Designing a nanobody against a bacterial PIN domain protein

This site on a bacterial PIN domain-containing protein poses a problem of mixed chemistry. Its largely helical surface sets greasy side chains beside polar and charged ones, so a binder must cover the former without stranding the latter away from water. Every structure and binding outcome here comes from computation, and nothing has been measured.

Target: MYTLDTNAIIYYLNGDKDAVQFLNKILARPVTLYVSAMVEIELFSSKNVSQIELSNIEAILETTFNVPIDSRVARLAAKLRRDFNIKIPDSAIAATALLTNTTLITRNDKDFRKIPDLKLERI

Starting nanobody: QVQLQESGGGLVQAGGSLRLSCTVSGRLRSLSALGWFRQAAGKGREFVAAMLWSRDSTYHTDSVKGRFTISKDSAKNTMYLQMNSLKPEDTAVYYCAHLNGPFLGVKPQHYPNWGQGTQVTVSS

Modelled complex:
Amino acid sequence: MYTLDTNAIIYYLNGDKDAVQFLNKILARPVTLYVSAMVEIELFSSKNVSQIELSNIEAILETTFNVPIDSRVARLAAKLRRDFNIKIPDSAIAATALLTNTTLITRNDKDFRKIPDLKLERI
Amino acid sequence: QVQLQESGGGLVQAGGSLRLSCTVSGRLRSLSALGWFRQAAGKGREFVAAMLWSRDSTYHTDSVKGRFTISKDSAKNTMYLQMNSLKPEDTAVYYCAHLNGPFLGVKPQHYPNWGQGTQVTVSS
Repeated sequence: MYTLDTNAIIYYLNGDKDAVQFLNKILARPVTLYVSAMVEIELFSSKNVSQIELSNIEAILETTFNVPIDSRVARLAAKLRRDFNIKIPDSAIAATALLTNTTLITRNDKDFRKIPDLKLERI
Repeated sequence: QVQLQESGGGLVQAGGSLRLSCTVSGRLRSLSALGWFRQAAGKGREFVAAMLWSRDSTYHTDSVKGRFTISKDSAKNTMYLQMNSLKPEDTAVYYCAHLNGPFLGVKPQHYPNWGQGTQVTVSS
């Protein structure tokens, strides 16, 4: 089971070799994918996104479990932010992966590596 | 793993219609995506339309929206592209493509499996 960071989805949509190879491999098997509500905010906040790109984001999200930022997620994210000096979006995404006990898939793993219990897969 | 065969291409006058078929041999998983791409002479493959096999979700590129309709017949394991109001710029080799999984690819790199293509030529 996995949690997807925003950049993992963006690199997949752009046809990045490593992102496509990894996601195509995990989708060859039954797998549960989680997406933080923060990732959804970031994906739909992009300027200059074409209609086809929006449709593709929607299709990807239809196959994932959206995890809301409820009080449990928010308080863990706040702790991660305090303890590891991590920006709010990344702290919410990391809290989602920790609470679902999943591996976070990301391109930019530098700040996430500060969190000792967080499982990471860099694409 | 699956094999794809396109049919239904041909020569048609501008404003005319064609229906392309993509017949799938082998087992389609419920989370499969099937897409139509086209390649005009001297250009790369370009996204036309796609669908998630087990759902009613379909997506079309802007230049064909309202003119082309993707559909399926699950009993025949066949995807269709109904092409209406054809223009000379629609002239291309049309390919169907398949990937396993819930993600809808709009780039050729997303699709590991391709058919051999069918020519569509739209004369003025």

Numbering runs sequentially along each chain, without an antibody scheme. Mutations are always in the binder, and each candidate is built on and compared with the reference, the best design so far.

The binder's CDR3 residue P102 rests on target L27 and T63, and F103 on target Y12, L23, L27 and I60. Is P102G with F103L worth synthesizing for tighter binding? No, it is predicted to bind worse. No reliable pose emerges. Glycine may loosen the loop, while leucine offers less surface to the hydrophobic patch.

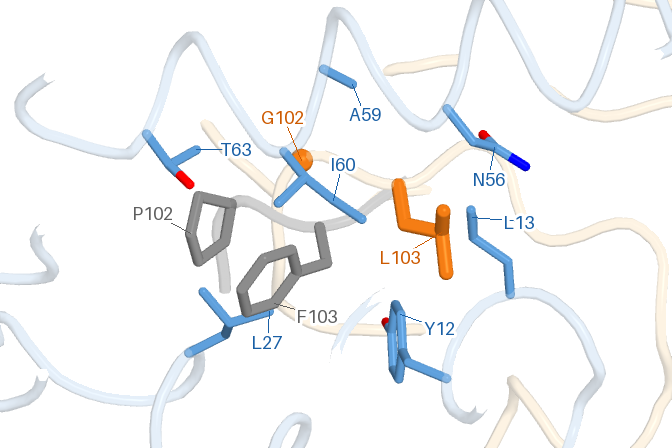
F103L and P102G near target Y12, L27, I60 and T63, with old side chains gray, new ones orange and target residues blue. Dashes in these pictures mark polar contacts in a single prediction; only those that persist from model to model count as bonds in the text.

Binder N100 only grazes target L27, while F103 occupies that hydrophobic patch. Does N100L with F103W reduce affinity? No, predicted affinity rises greatly, and this becomes the reference. L100 packs against target A28. W103 keeps the phenylalanine's partners, adds target L4 and T63, and hydrogen-bonds to T63. Fuller nonpolar coverage probably outweighs a lost hydrogen bond from binder R29 to the target's A28 backbone.

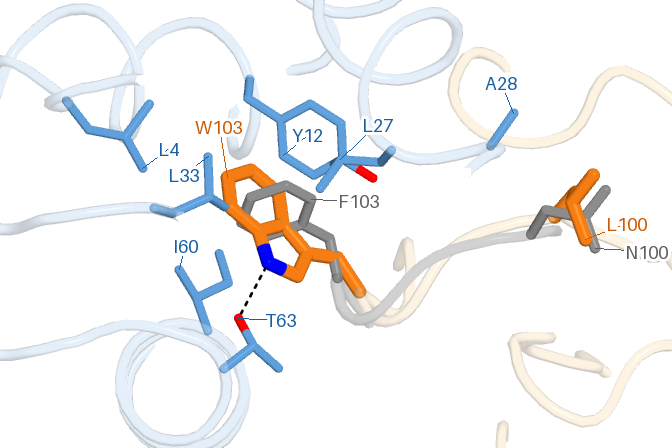
F103W and N100L near target L4, Y12, A28 and T63.

Binder L52 in CDR2 has no steady target contact. H110 in CDR3 touches target Y12, L13 and V20 and hydrogen-bonds to the Y12 backbone and, through its own backbone, to N24. Is L52W with H110M predicted to bind more strongly? No, far more weakly, with no dependable pose. Methionine cannot reproduce histidine's side-chain hydrogen bond, though tryptophan may also crowd the binder's own loops.

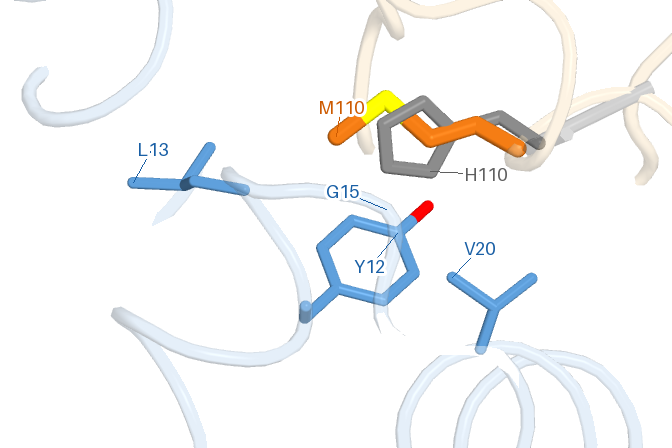
H110M near target Y12, L13 and V20.

Binder R29 in CDR1 now lacks a steady partner, and L100 lies against target A28. Is R29S with L100N bad news for binding? Yes, predicted binding suffers. S29 also finds no partner, and N100 only brushes target N24, L27 and A28. Lost leucine packing is the likelier cause.

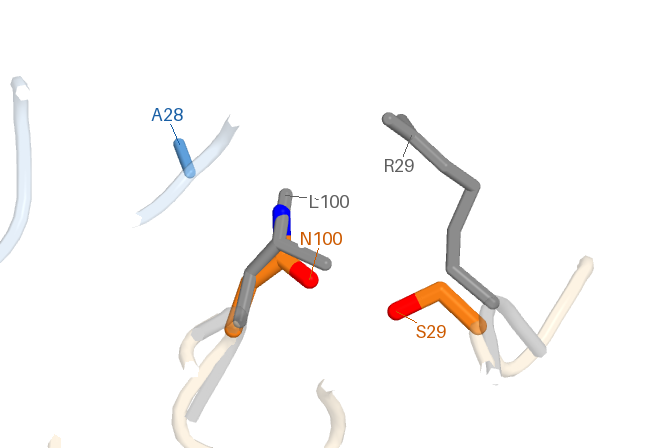
L100N and R29S, with target A28.

Binder L31 in CDR1 skims target L27, R29 and P30, while L104 in CDR3 skims target Y12 and N56. Would L31F with L104Q make the complex more or less stable? Much less stable, by prediction, and the pose becomes uncertain. Such faint original contacts do not explain the drop.

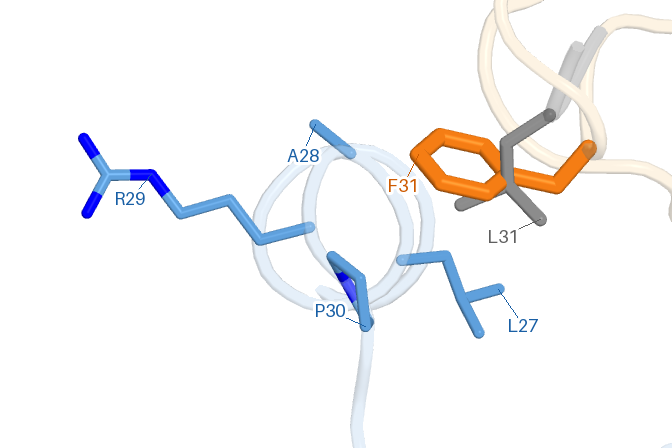
L31F, laid onto the earlier design's pose, near target L27, R29 and P30.

Binder L99 sits against target N24, and P102 against target L27 and T63. Is L99F with P102K worth making? No, it is expected to bind far worse. Both positions keep their partners, and K102 adds a hydrogen bond to the target's V31 backbone. Contacts alone cannot account for the loss, but giving up proline's rigidity or partly burying a charge might.

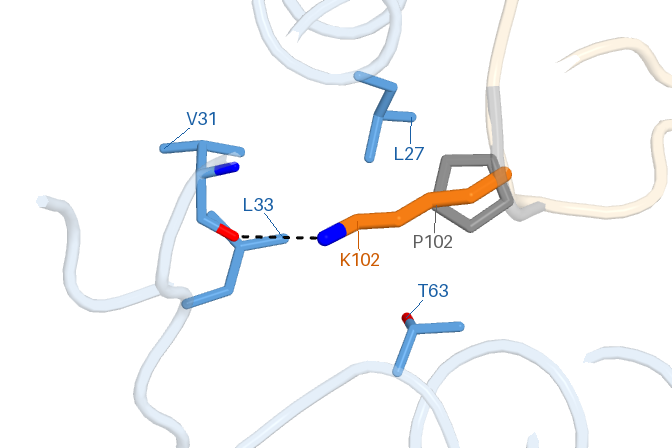
P102K near target L27, V31 and T63.

Binder Y59 in CDR2 covers target I52 and S55, while L104 lightly touches target Y12 and N56. Does Y59I with L104D lower affinity? Yes, computed affinity falls sharply, and no trustworthy pose remains. Isoleucine may cover the helix less well than a flat ring, and aspartate may be costly to shield from water.

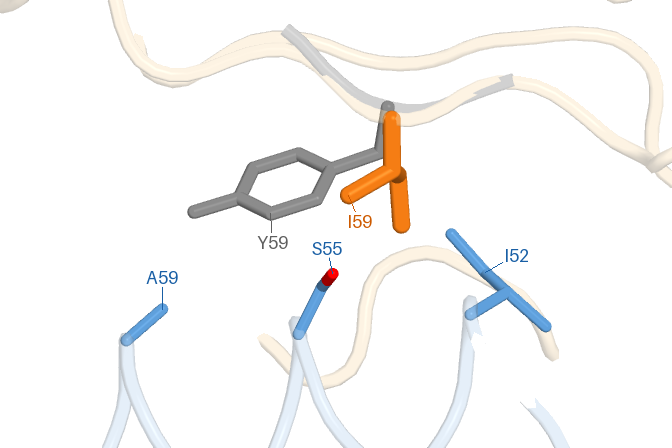
Y59I, laid onto the earlier design's pose, near target I52, S55 and A59.

Binder L31 makes only glancing contact with target L27, R29 and P30, and V106 in CDR3 meets target I52. Is L31W with V106I predicted to bind more strongly? Yes, it appears stronger and becomes the reference. W31 hydrogen-bonds to the target's L27 backbone and lies against its R29 and P30. I106 stays on target I52, perhaps fitting more snugly with its extra carbon. Either mutation could supply the gain.

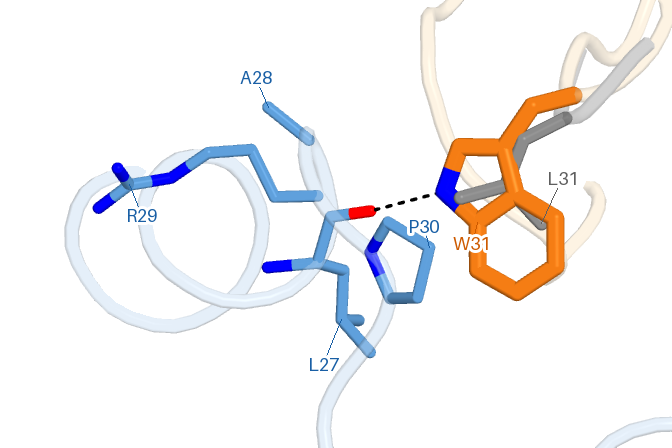
L31W near target L27, R29 and P30.

Binder Y59 leans on target I52 and S55, and G101 just reaches target L27. Is Y59F with G101D bad for binding? Yes, predicted binding suffers badly, leaving no credible pose. Phenylalanine removes only a hydroxyl, so the stronger suspect is aspartate, which brings bulk and charge beside a target leucine.

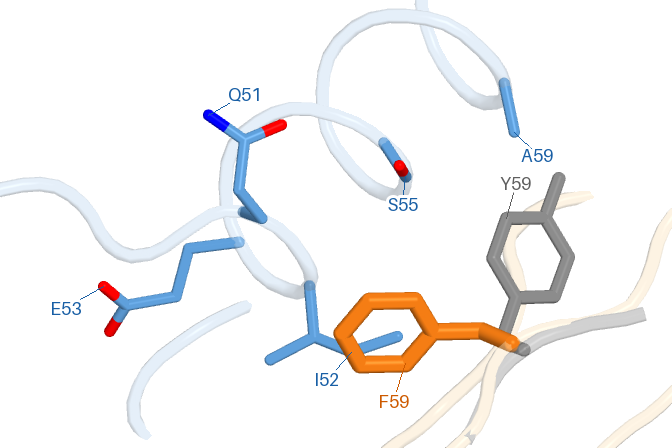
Y59F, laid onto the earlier design's pose, near target I52, S55 and A59.

Binder G101 lies at the edge of target L27, and K107 rests on target N14. What would G101R with K107G do to the complex's stability? Modelled stability drops steeply, and the pose is unresolved. With both charges appearing in weaker candidates, position 101 may need glycine's small size or backbone freedom, though removing the lysine could also hurt.

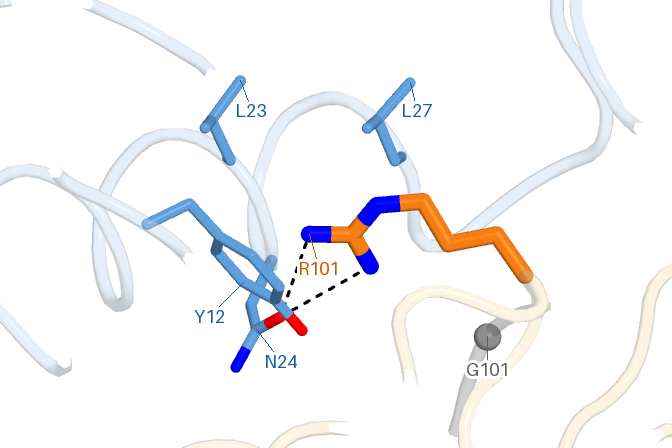
G101R near target Y12, L23, N24 and L27.

Binder W31 hydrogen-bonds to the target's L27 backbone and covers its R29 and P30, while the backbone of binder L104 now hydrogen-bonds to target N56. Is W31Q with L104M worth synthesizing? Likely yes, since it is predicted to bind better, and it becomes the reference. Q31 has no steady contact, so the tryptophan's interactions seem dispensable. M104 packs against target N56, where a flexible, nonpolar chain may settle well, although its contribution is not isolated.

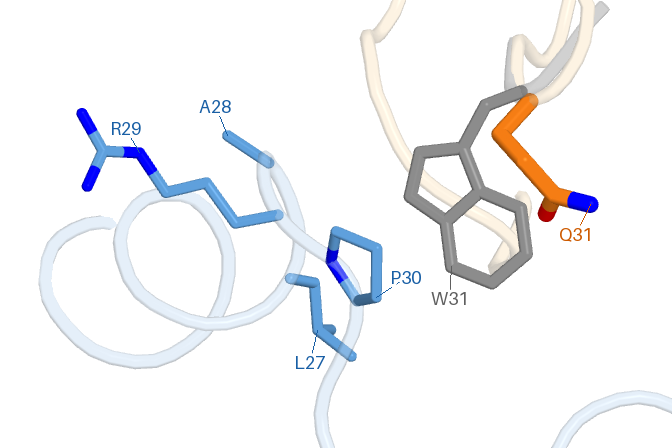
W31Q near target L27, R29 and P30.

Binder L100 meets target A28, and W103 nestles among target L4, Y12, L23, L27, L33, I60 and T63, hydrogen-bonding to the last. Does L100N with W103F reduce affinity? Yes, predicted affinity decreases greatly. N100 makes only faint contact, and F103 loses target L23 and T63. Binder R29 regains its hydrogen bond, but binder F47, L99 and M104 lose their packing. L100N cost less when paired with R29S, hinting that the tryptophan matters in its own right.

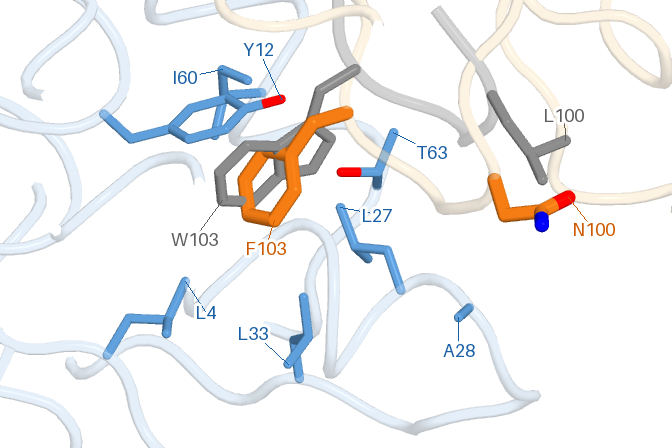
W103F and L100N near target L4, A28, L33 and T63.

Binder Y59 spans target I52, S55 and A59, and P102 touches target L27. Is Y59R with P102I predicted to bind more strongly? No, it appears weaker. R59 hydrogen-bonds to target S55 but leaves I52 and A59, while I102 touches target L27 and T63. The salt bridge from binder R55 to target E62 disappears, as does packing by binder L99 and M104, suggesting that the local gains disturb the wider fit.

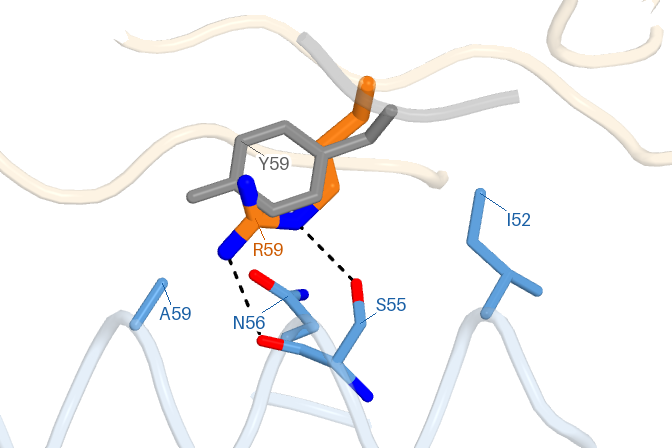
Y59R near target I52, S55 and A59.

Binder Y59 lies across target I52, S55 and A59, while G105 sits just within reach of target N56. Is Y59N with G105K bad news for binding? Yes, predicted binding falls a long way, with no convincing pose. Asparagine probably covers too little of the helix, and lysine may not fit where glycine does.

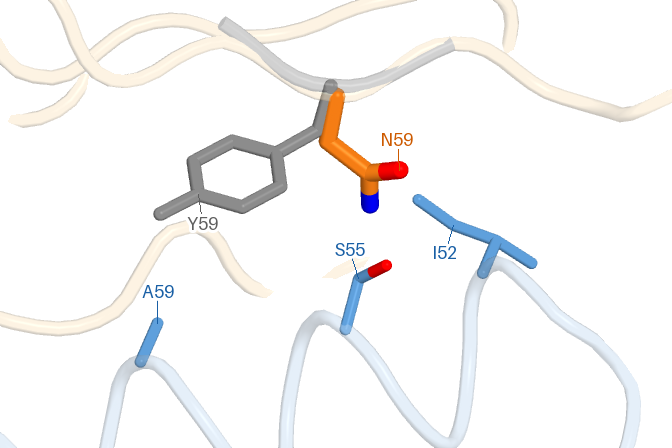
Y59N, laid onto the earlier design's pose, near target I52, S55 and A59.

Binder G105 grazes target N56, and I106 presses on target I52. Would G105L with I106P leave the complex more or less stable? Far less stable, the prediction says. L105 reaches target Y12 and N56, P106 keeps target I52, and binder H110 picks up target V20. Yet binder L99, W103 and M104 lose target N24, L4 and N56, respectively. Restricting the backbone at adjacent positions may reshape CDR3.

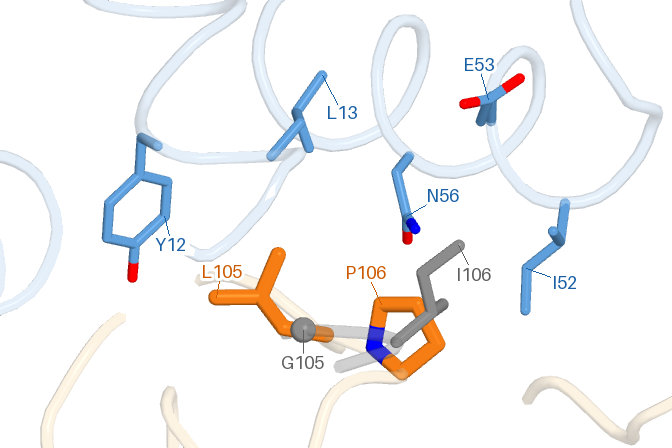
G105L and I106P near target Y12, I52 and N56.

The best design overall is the reference reached with W31Q and L104M. Relative to the start it carries L31Q, N100L, F103W, L104M and V106I, and it is predicted to bind far better, with a confidently modelled interface.

Its sequence: QVQLQESGGGLVQAGGSLRLSCTVSGRLRSQSALGWFRQAAGKGREFVAAMLWSRDSTYHTDSVKGRFTISKDSAKNTMYLQMNSLKPEDTAVYYCAHLLGPWMGIKPQHYPNWGQGTQVTVSS

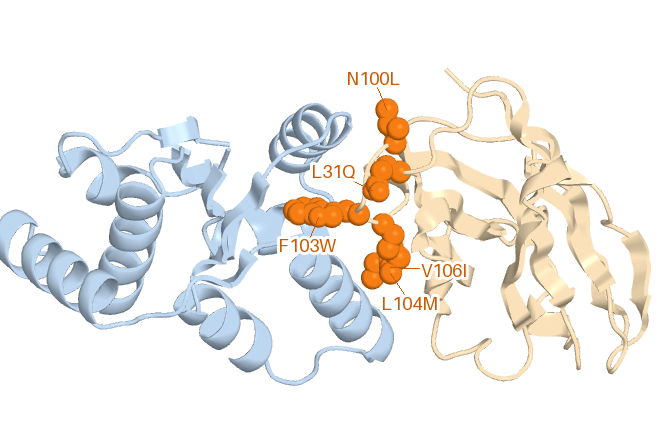
The final complex, with the target pale blue, the binder pale orange and side chains that differ from the start as orange spheres.

Because the mutations come in pairs, preferences at single positions remain inferences. The predictions favor an interface centered on CDR3, with tryptophan at binder position 103 filling the target's hydrophobic patch and hydrogen-bonding to its T63. Around it they favor nonpolar side chains: binder L100 on target A28, M104 on target N56 and I106 on target I52. Binder position 31 apparently needs no steady contact.

They also favor keeping binder H110 for its hydrogen bond to the target's Y12 backbone, Y59 and framework F47 against target I52, and R55 paired with target E62. Binder L99 and K107 add packing on target N24 and N14. Within the loop, G101, P102 and G105 seem best left alone, probably for the shape they allow. The predictions discourage a smaller residue at binder position 103, charges at 101, 102, 104 or 105, polar side chains at 100 or 104, and new local contacts that come at the expense of the wider fit.